# A nanobody against a strand and helix of CbiX

A valine lies exposed on a β-strand of CbiX, a greasy spot among glutamates with a helix alongside. This cobalamin biosynthesis protein, from an unclassified Candidatus Riflebacteria organism, was the target for a nanobody; the sequence used may be just one domain. All structures and outcomes here were computed, and none was tested in the laboratory.

Target: MTTATYSLLVFHGSARETAGNAATSFADKLRSANCQRDFSICFLRGAEPVLDKAIATVIADGHKKLRLIPLFLLPGSHTSEEIPAIVERFRKENPAVEFEVCECLVHSPQFVDFVADQITRD

Starting nanobody: QVQLQESGGGLVQAGGSLRLSCAASGRTSSIRTVGWFRQAPGKEREFVATVYLGYNYTVYADFVKGRFTLSRDNAKNMVYLQMNSLKPEDTAVYYCGANTRIIISGDYTYFAYWGQGTQVTVSS

Computed backbone of the complex, before any changes:
């Protein structure tokens, strides 16, 4: 049994095919980089898989440590409440599974550093 | 390093109210989760309520829902627990716990920083 963290990259989602293609392309770039842990993508709305289906699949596959990584810039009131509410439902039904929920990108010191570099570079 | 200090405990009659405060100091910008737990003698710390600061989301234990309200003042680095309609079975030491990660759990072992606790005693 692996104790490694499985990551779900959570996009806001859009019905537009170009947004789904961009999410898939980003995931492919991550697999080509030094990202050596298992992950997949999902969406809050507008594309498949949706978040609750993605969580259910990862749990059914036997993963015990899940990390949800929201890939949107700013928290909205619906998205801020929606993710923890979905996770709380799964936590109650799956007490042996650890759920970590990362903050949105603007709260990441690494993302702040990235943006600061773009502002200050020549 | 995060430091937590609870206050607001005391002796109150059944049906009464108390407001507990949790003051955070130190590297407070790293705090992502703040929770309230309680411990009666001979028992483990019991989940009461948790707020996930990066999300506008609070979870209450089933036994306290409707009687207790968790709120916060981000400018003062304060988290409050308003406890109404208190019962003798609410008698316990109440602890404020914190974490720098958002782990959705009522399990006290996921909290890294703790205050010293504040005694709440509810008399019949």
């Amino acid at each position: 049994m692996t104790t490694a963290t499985y990551s779900l990259l959570v996009f806001h989602g859009s019905a537009r095919e170009t947004a789904g293609n961009a999410a898939t392309s980003f995931a492919d770039k991550l697999r080509s980089a030094n990202c050596q842990r298992d992950f997949s993508i999902c969406f809050l709305r507008g594309a498949e898989p949706v978040l609750d289906k993605a969580i259910a699949t990862v749990i059914a596959d036997g993963h015990k440590k899940l990390r949800l990584i929201p890939l949107f810039l700013l928290p909205g009131s619906h998205t801020s409440e929606e993710i923890p509410a979905i996770v709380e439902r799964f936590r109650k039904e799956n007490p042996a599974v650890e759920f970590e929920v990362c903050e949105c990108l603007v709260h990441s010191p690494q993302f702040v550093d990235f943006v600061a570099d773009q502002i200050t570079r020549d | 390093q995060v430091q937590l200090q609870e206050s607001g405990g005391g002796l109150v009659q059944a049906g009464g109210s108390l407001r507990l405060s949790c003051a955070a100091s130190g590297r407070t910008s790293s705090i992502r989760t703040v929770g309230w737990f309680r411990q009666a003698p001979g028992k483990e710390r019991e989940f009461v309520a948790t707020v996930y600061l990066g999300y506008n989301y609070t979870v209450y234990a089933d036994f306290v829902k409707g009687r207790f309200t968790l709120s916060r003042d981000n400018a003062k680095n304060m988290v409050y627990l308003q406890m109404n309609s208190l019962k003798p079975e609410d008698t316990a030491v109440y602890y404020c716990g914190a974490n720098t990660r958002i782990i959705i759990s009522g399990d006290y072992t996921y909290f890294a920083y703790w205050g010293q606790g504040t005694q709440v005693t509810v008399s019949s």

Numbering runs sequentially along each chain, without an antibody scheme. That valine is target V101. The nanobody's CDR3 formed backbone hydrogen bonds with it and with target F99, while CDR2 rested on the helix around target P84. Every substitution was made in the nanobody, on the best design so far, called the template.

## 1. I102W/Y110K

In CDR3, I102 hydrogen-bonded to the backbone of target V101 and touched V101 and E103, while Y110 lay against target E98. Predicted binding was far weaker, with no reliable pose. Tryptophan may have been too bulky for the strand pairing, though losing the tyrosine ring could also be responsible.

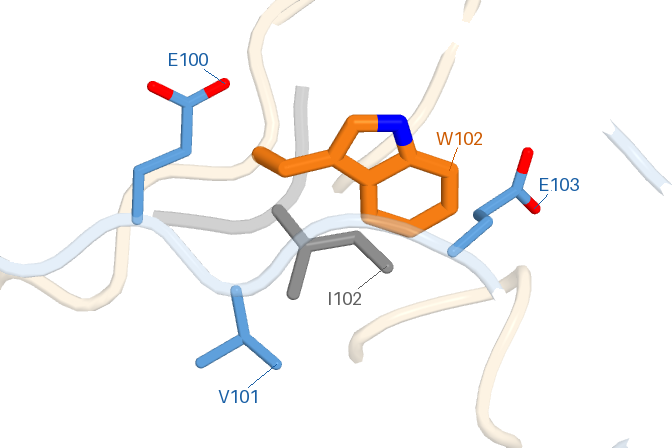
I102W near target E100, V101 and E103, with the old side chain gray, the new one orange and target residues blue. In every panel, a dashed line is a polar contact in that particular model; the text goes by what most predictions agree on, which may be fewer bonds.

## 2. G106F/Y110R

G106 in CDR3 only grazed target R91, and Y110 rested on target E98. This design scored far below the template and could not be placed with confidence. Arginine might have paired with the glutamate, but any such benefit evidently failed to offset the cost of one or both substitutions.

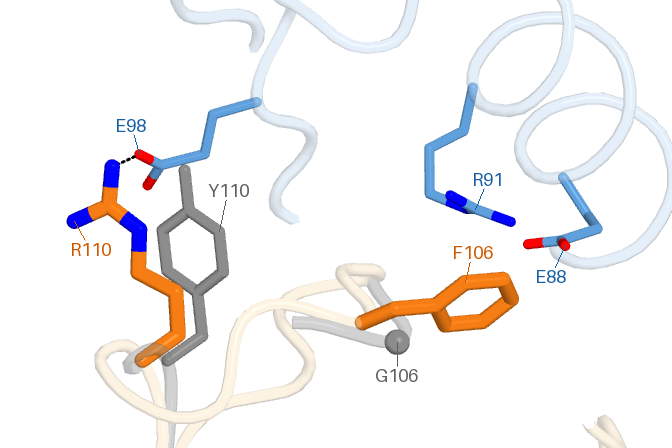
Y110R and G106F with target E88, R91 and E98.

## 3. Y57W/Y110H

Y57 in CDR2 covered target P84 and A85 on the helix, and Y110 met target E98. The pair was predicted to diminish binding, and its pose was uncertain. Both positions stayed aromatic, so ring size or polarity may matter at one or both.

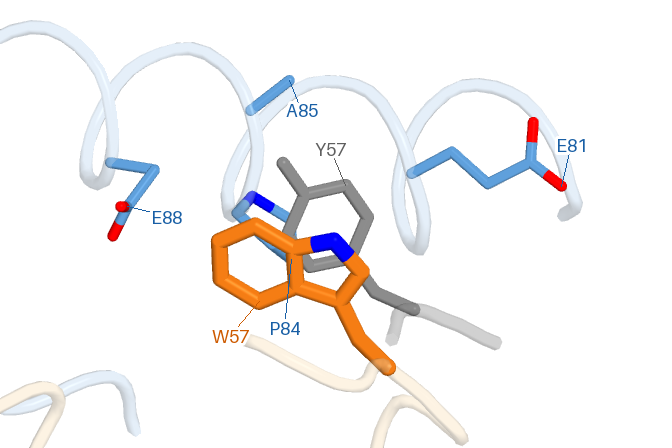
Y57W beside target E81, P84, A85 and E88.

## 4. Y55F/Y57F

Y55 in CDR2 touched target S80, P84 and V101 and hydrogen-bonded to the backbone of target C102; Y57 sat on target P84 and A85. The design was predicted to bind more tightly and became the template.

F55 kept its packing without the hydrogen bond, F57 also reached target E88, and nanobody D62 gained a salt bridge to target K92. The largely nonpolar patch may suit rings that bring no hydroxyl to bury.

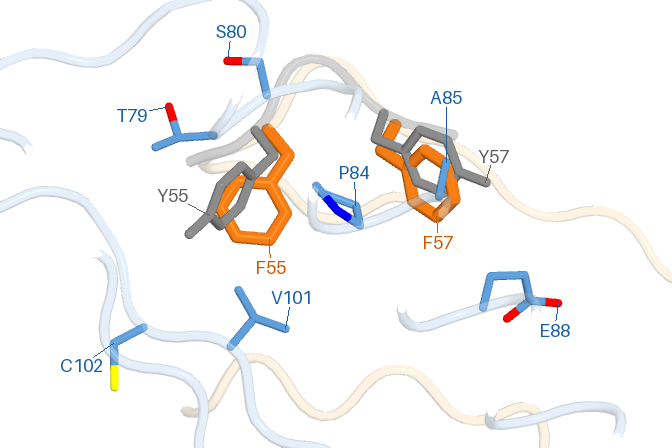
Y55F and Y57F among target S80, P84, A85, E88, V101 and C102.

## 5. R32K/I104L

R32 in CDR1 formed a salt bridge with target E103. I104 in CDR3 nestled among target P84, V87, E88 and V101 and hydrogen-bonded to the backbone of target F99. Predicted binding was weaker. K32 preserved the salt bridge and L104 the backbone bond, but leucine lost P84 and V101. Its different branching may fit less well, although the lysine could have contributed.

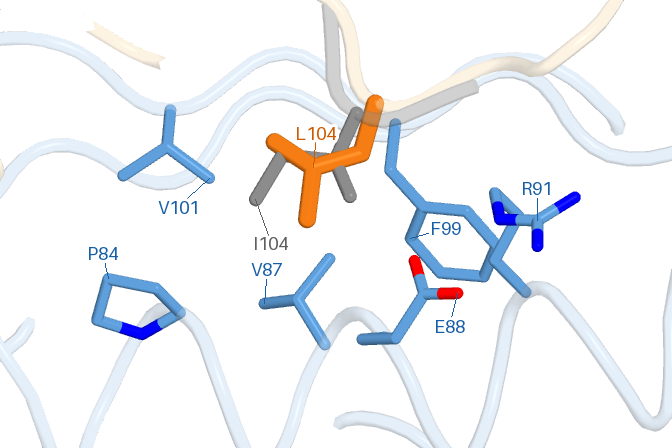
I104L with target P84, V87, E88, F99 and V101.

## 6. G106Y

The glycine that brushed target R91 was now replaced on its own. The result was expected to be a much weaker binder, and no dependable pose emerged. A large ring may crowd this position or distort CDR3, which would also fit design 2.

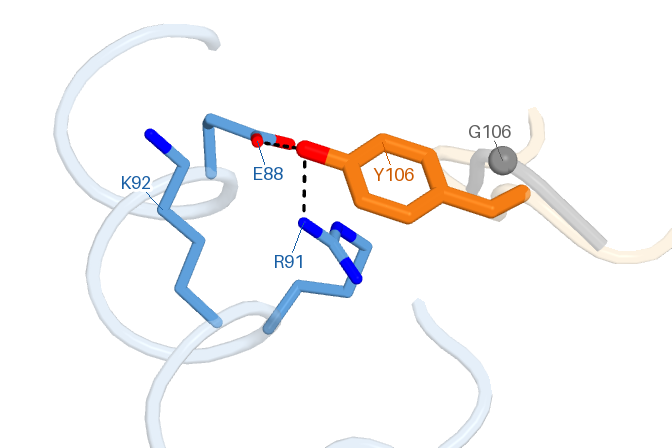
G106Y near target E88, R91 and K92.

## 7. G54L/F55H

In CDR2, G54 made scant contact with target E103, while F55 covered target S80, P84 and V101. These substitutions scored far below the template, leaving the binding mode unresolved. Leucine may have strained the loop, or the more polar histidine may have been a poor partner for proline and valine.

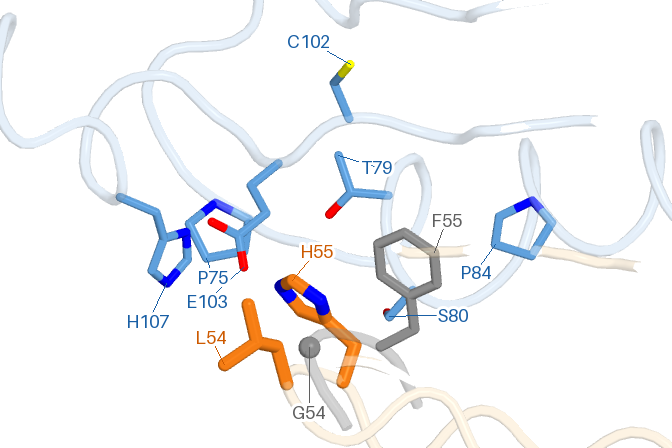
F55H and G54L with target S80, P84, C102 and E103.

## 8. I103F

In the template, I103 of CDR3 leaned on target E98. This substitution was predicted to boost binding and was carried forward. F103 touched both target E98 and E100, whose side chains point from the same face of the strand. The broader ring probably covered their aliphatic stems better.

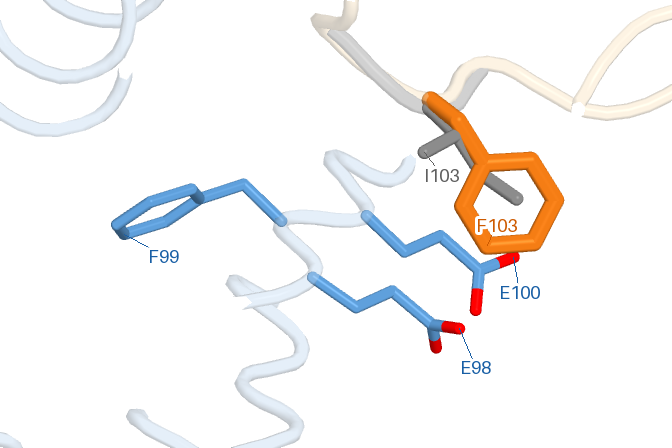
I103F beside target E98, F99 and E100.

## 9. V59G/I102S

V59 in CDR2 contacted target E88, and I102 lay on target V101 and E103. The design was predicted to bind far more weakly and had no trustworthy pose. Both substitutions removed nonpolar surface and a β-branched side chain, so lost packing or a less stable strand could explain this.

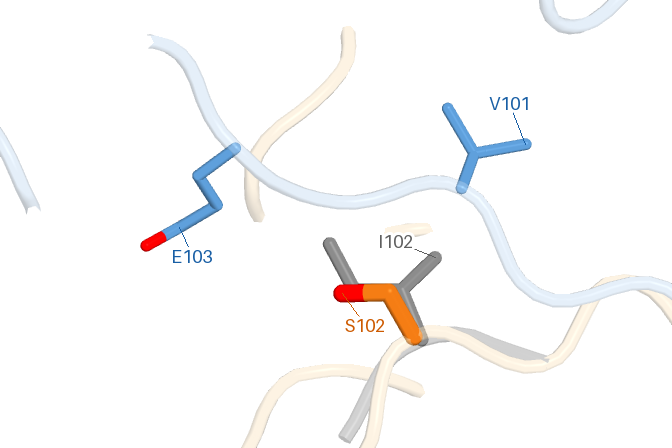
I102S near target V101 and E103.

## 10. I102V/S105T

I102, paired with target V101 and touching E103, was shortened, while S105 in CDR3, at the fringe of target R91, gained a methyl group. Predicted binding was stronger, making this the new template.

V102 kept its backbone bond and packing with V101 but left E103, which nanobody F55 now touched. T105 still only skimmed R91, and nanobody I104 lost target P84. These contacts did not clearly explain the gain; perhaps β-branched residues helped hold CDR3 extended.

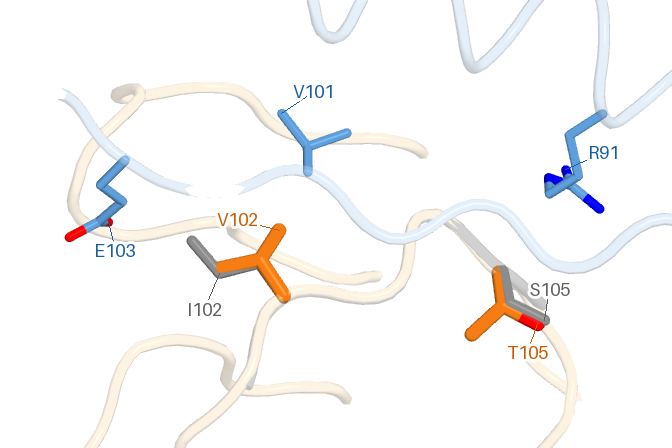
I102V and S105T with target R91, V101 and E103.

## 11. N99M/G106I

N99 in CDR3 had no lasting contact with the target, and G106 hardly reached target R91. The design scored above the template and replaced it. I106 packed against R91, and nanobody V102 regained target E103. Isoleucine may fit along the arginine's aliphatic stem where rings could not. M99 stayed off the target, but might have helped by shaping the loop.

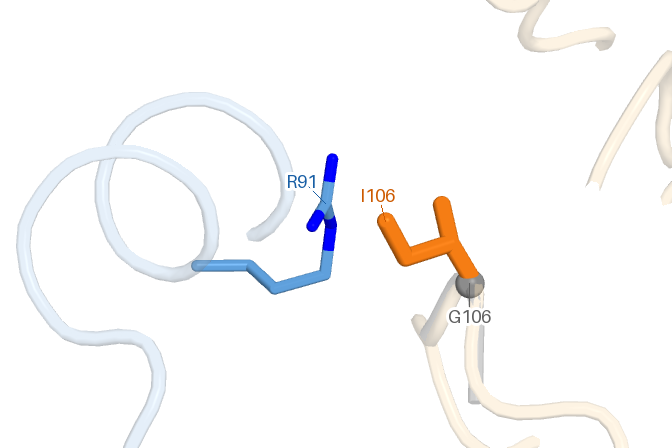
G106I beside target R91.

## 12. I104F

I104 sat between helix and strand, against target V87, E88 and V101, with its backbone bonded to target F99. Phenylalanine was predicted to diminish binding. It kept those contacts and added target P84, but nanobody V102 lost target E103 and I106 lost target R91. The larger ring may have made room by nudging its neighbors away.

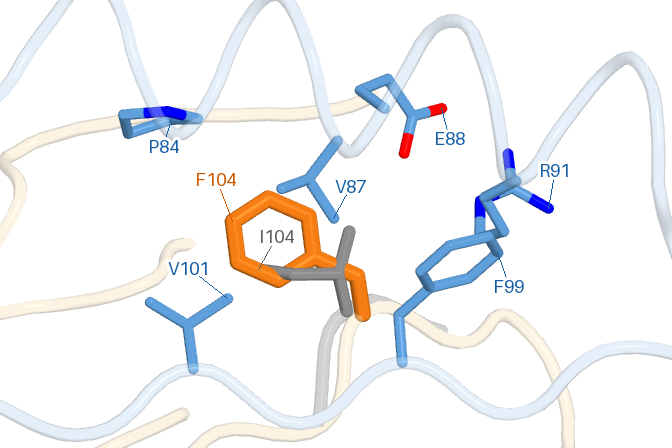
I104F among target P84, V87, E88, R91, F99 and V101.

## 13. R32L/I104K

R32 supplied the salt bridge to target E103, and I104 lay against target V87, E88 and V101. This variant was expected to be a far weaker binder, with no convincing pose. It gave up a charge pair and put a charge where a nonpolar side chain had met two valines; either could have been costly.

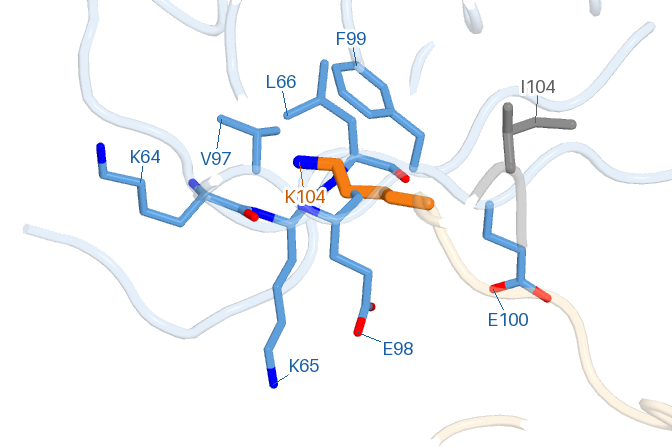
I104K laid onto the template's pose, with target V97, E98, F99 and E100.

## 14. F57R/I104N

F57 lay across target P84, A85 and E88, while I104 filled the space by target V87, E88 and V101. Predicted binding was much weaker, and the pose was again uncertain. Both new side chains were polar, and probably replaced nonpolar packing poorly, even with E88 nearby as a possible partner.

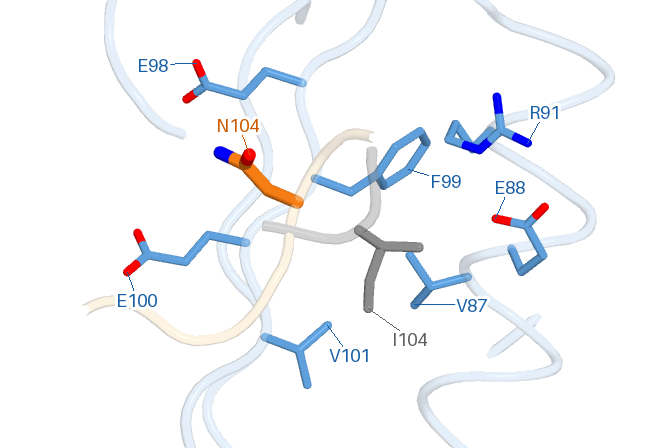
I104N laid onto the template's pose, with target V87, E88, F99 and V101.

## 15. N56Y/Y110H

N56 in CDR2 just reached target E81, and Y110 both rested on and hydrogen-bonded to target E98. The pair scored far below the template. H110 kept both interactions and Y56 only grazed target S80 and E81, but nanobody V102 lost its packing on target V101 and E103. One or both substitutions may have shifted the nanobody at the strand.

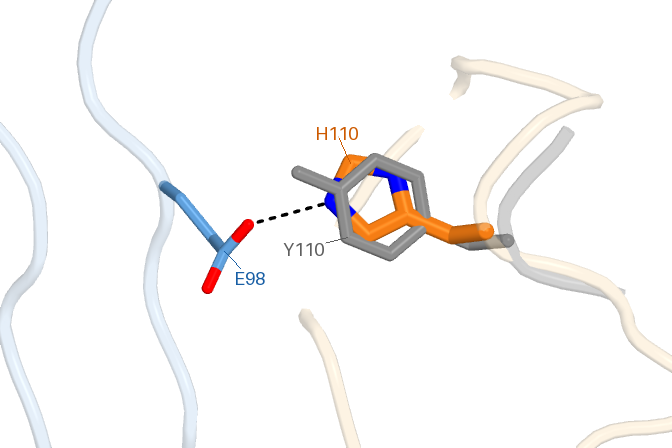
Y110H beside target E98.

## What this target wants from a binder

Design 11 was the best overall, carrying Y55F/Y57F/N99M/I102V/I103F/S105T/G106I. It had a confidently modelled interface and was predicted to bind far more tightly than the starting nanobody.

Final nanobody: QVQLQESGGGLVQAGGSLRLSCAASGRTSSIRTVGWFRQAPGKEREFVATVYLGFNFTVYADFVKGRFTLSRDNAKNMVYLQMNSLKPEDTAVYYCGAMTRVFITIDYTYFAYWGQGTQVTVSS

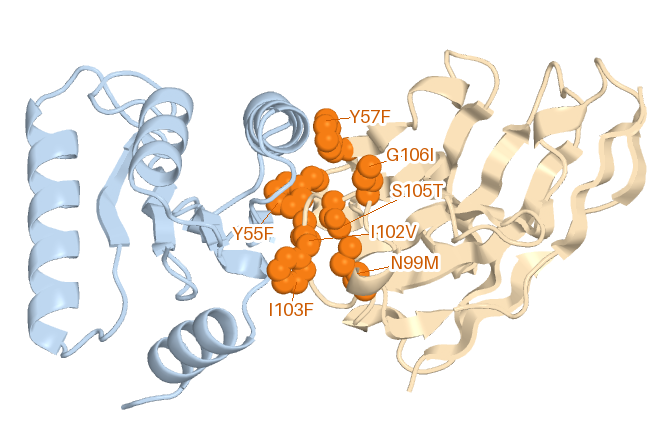
The final complex, with the target pale blue, the nanobody pale orange and side chains that differ from the start as orange spheres.

The predictions favor a CDR3 whose backbone pairs with target F99 and V101. Along it, they prefer a small β-branched residue at nanobody 102, phenylalanine at 103 over target E98 and E100, isoleucine at 104 between helix and strand, and isoleucine at 106 against target R91. In CDR2, they favor phenylalanines at 55 and 57 around target P84, with V59 retained against target E88.

Around this core, nanobody R32 and R101 formed salt bridges with target E103 and E100, although R101 also lay near the like-charged target R67. Nanobody Y110 held target E98, and every design replacing it scored lower, always alongside another substitution.

The clearest things to avoid, each tested alone, were phenylalanine at nanobody 104 and tyrosine at 106. Paired substitutions also argued, less directly, against polar side chains at 55, 57, 102 and 104, and against tryptophan at 57 or 102. Despite this site's many glutamates, the predictions favor well-fitted nonpolar side chains at the center, with charges kept to the rim.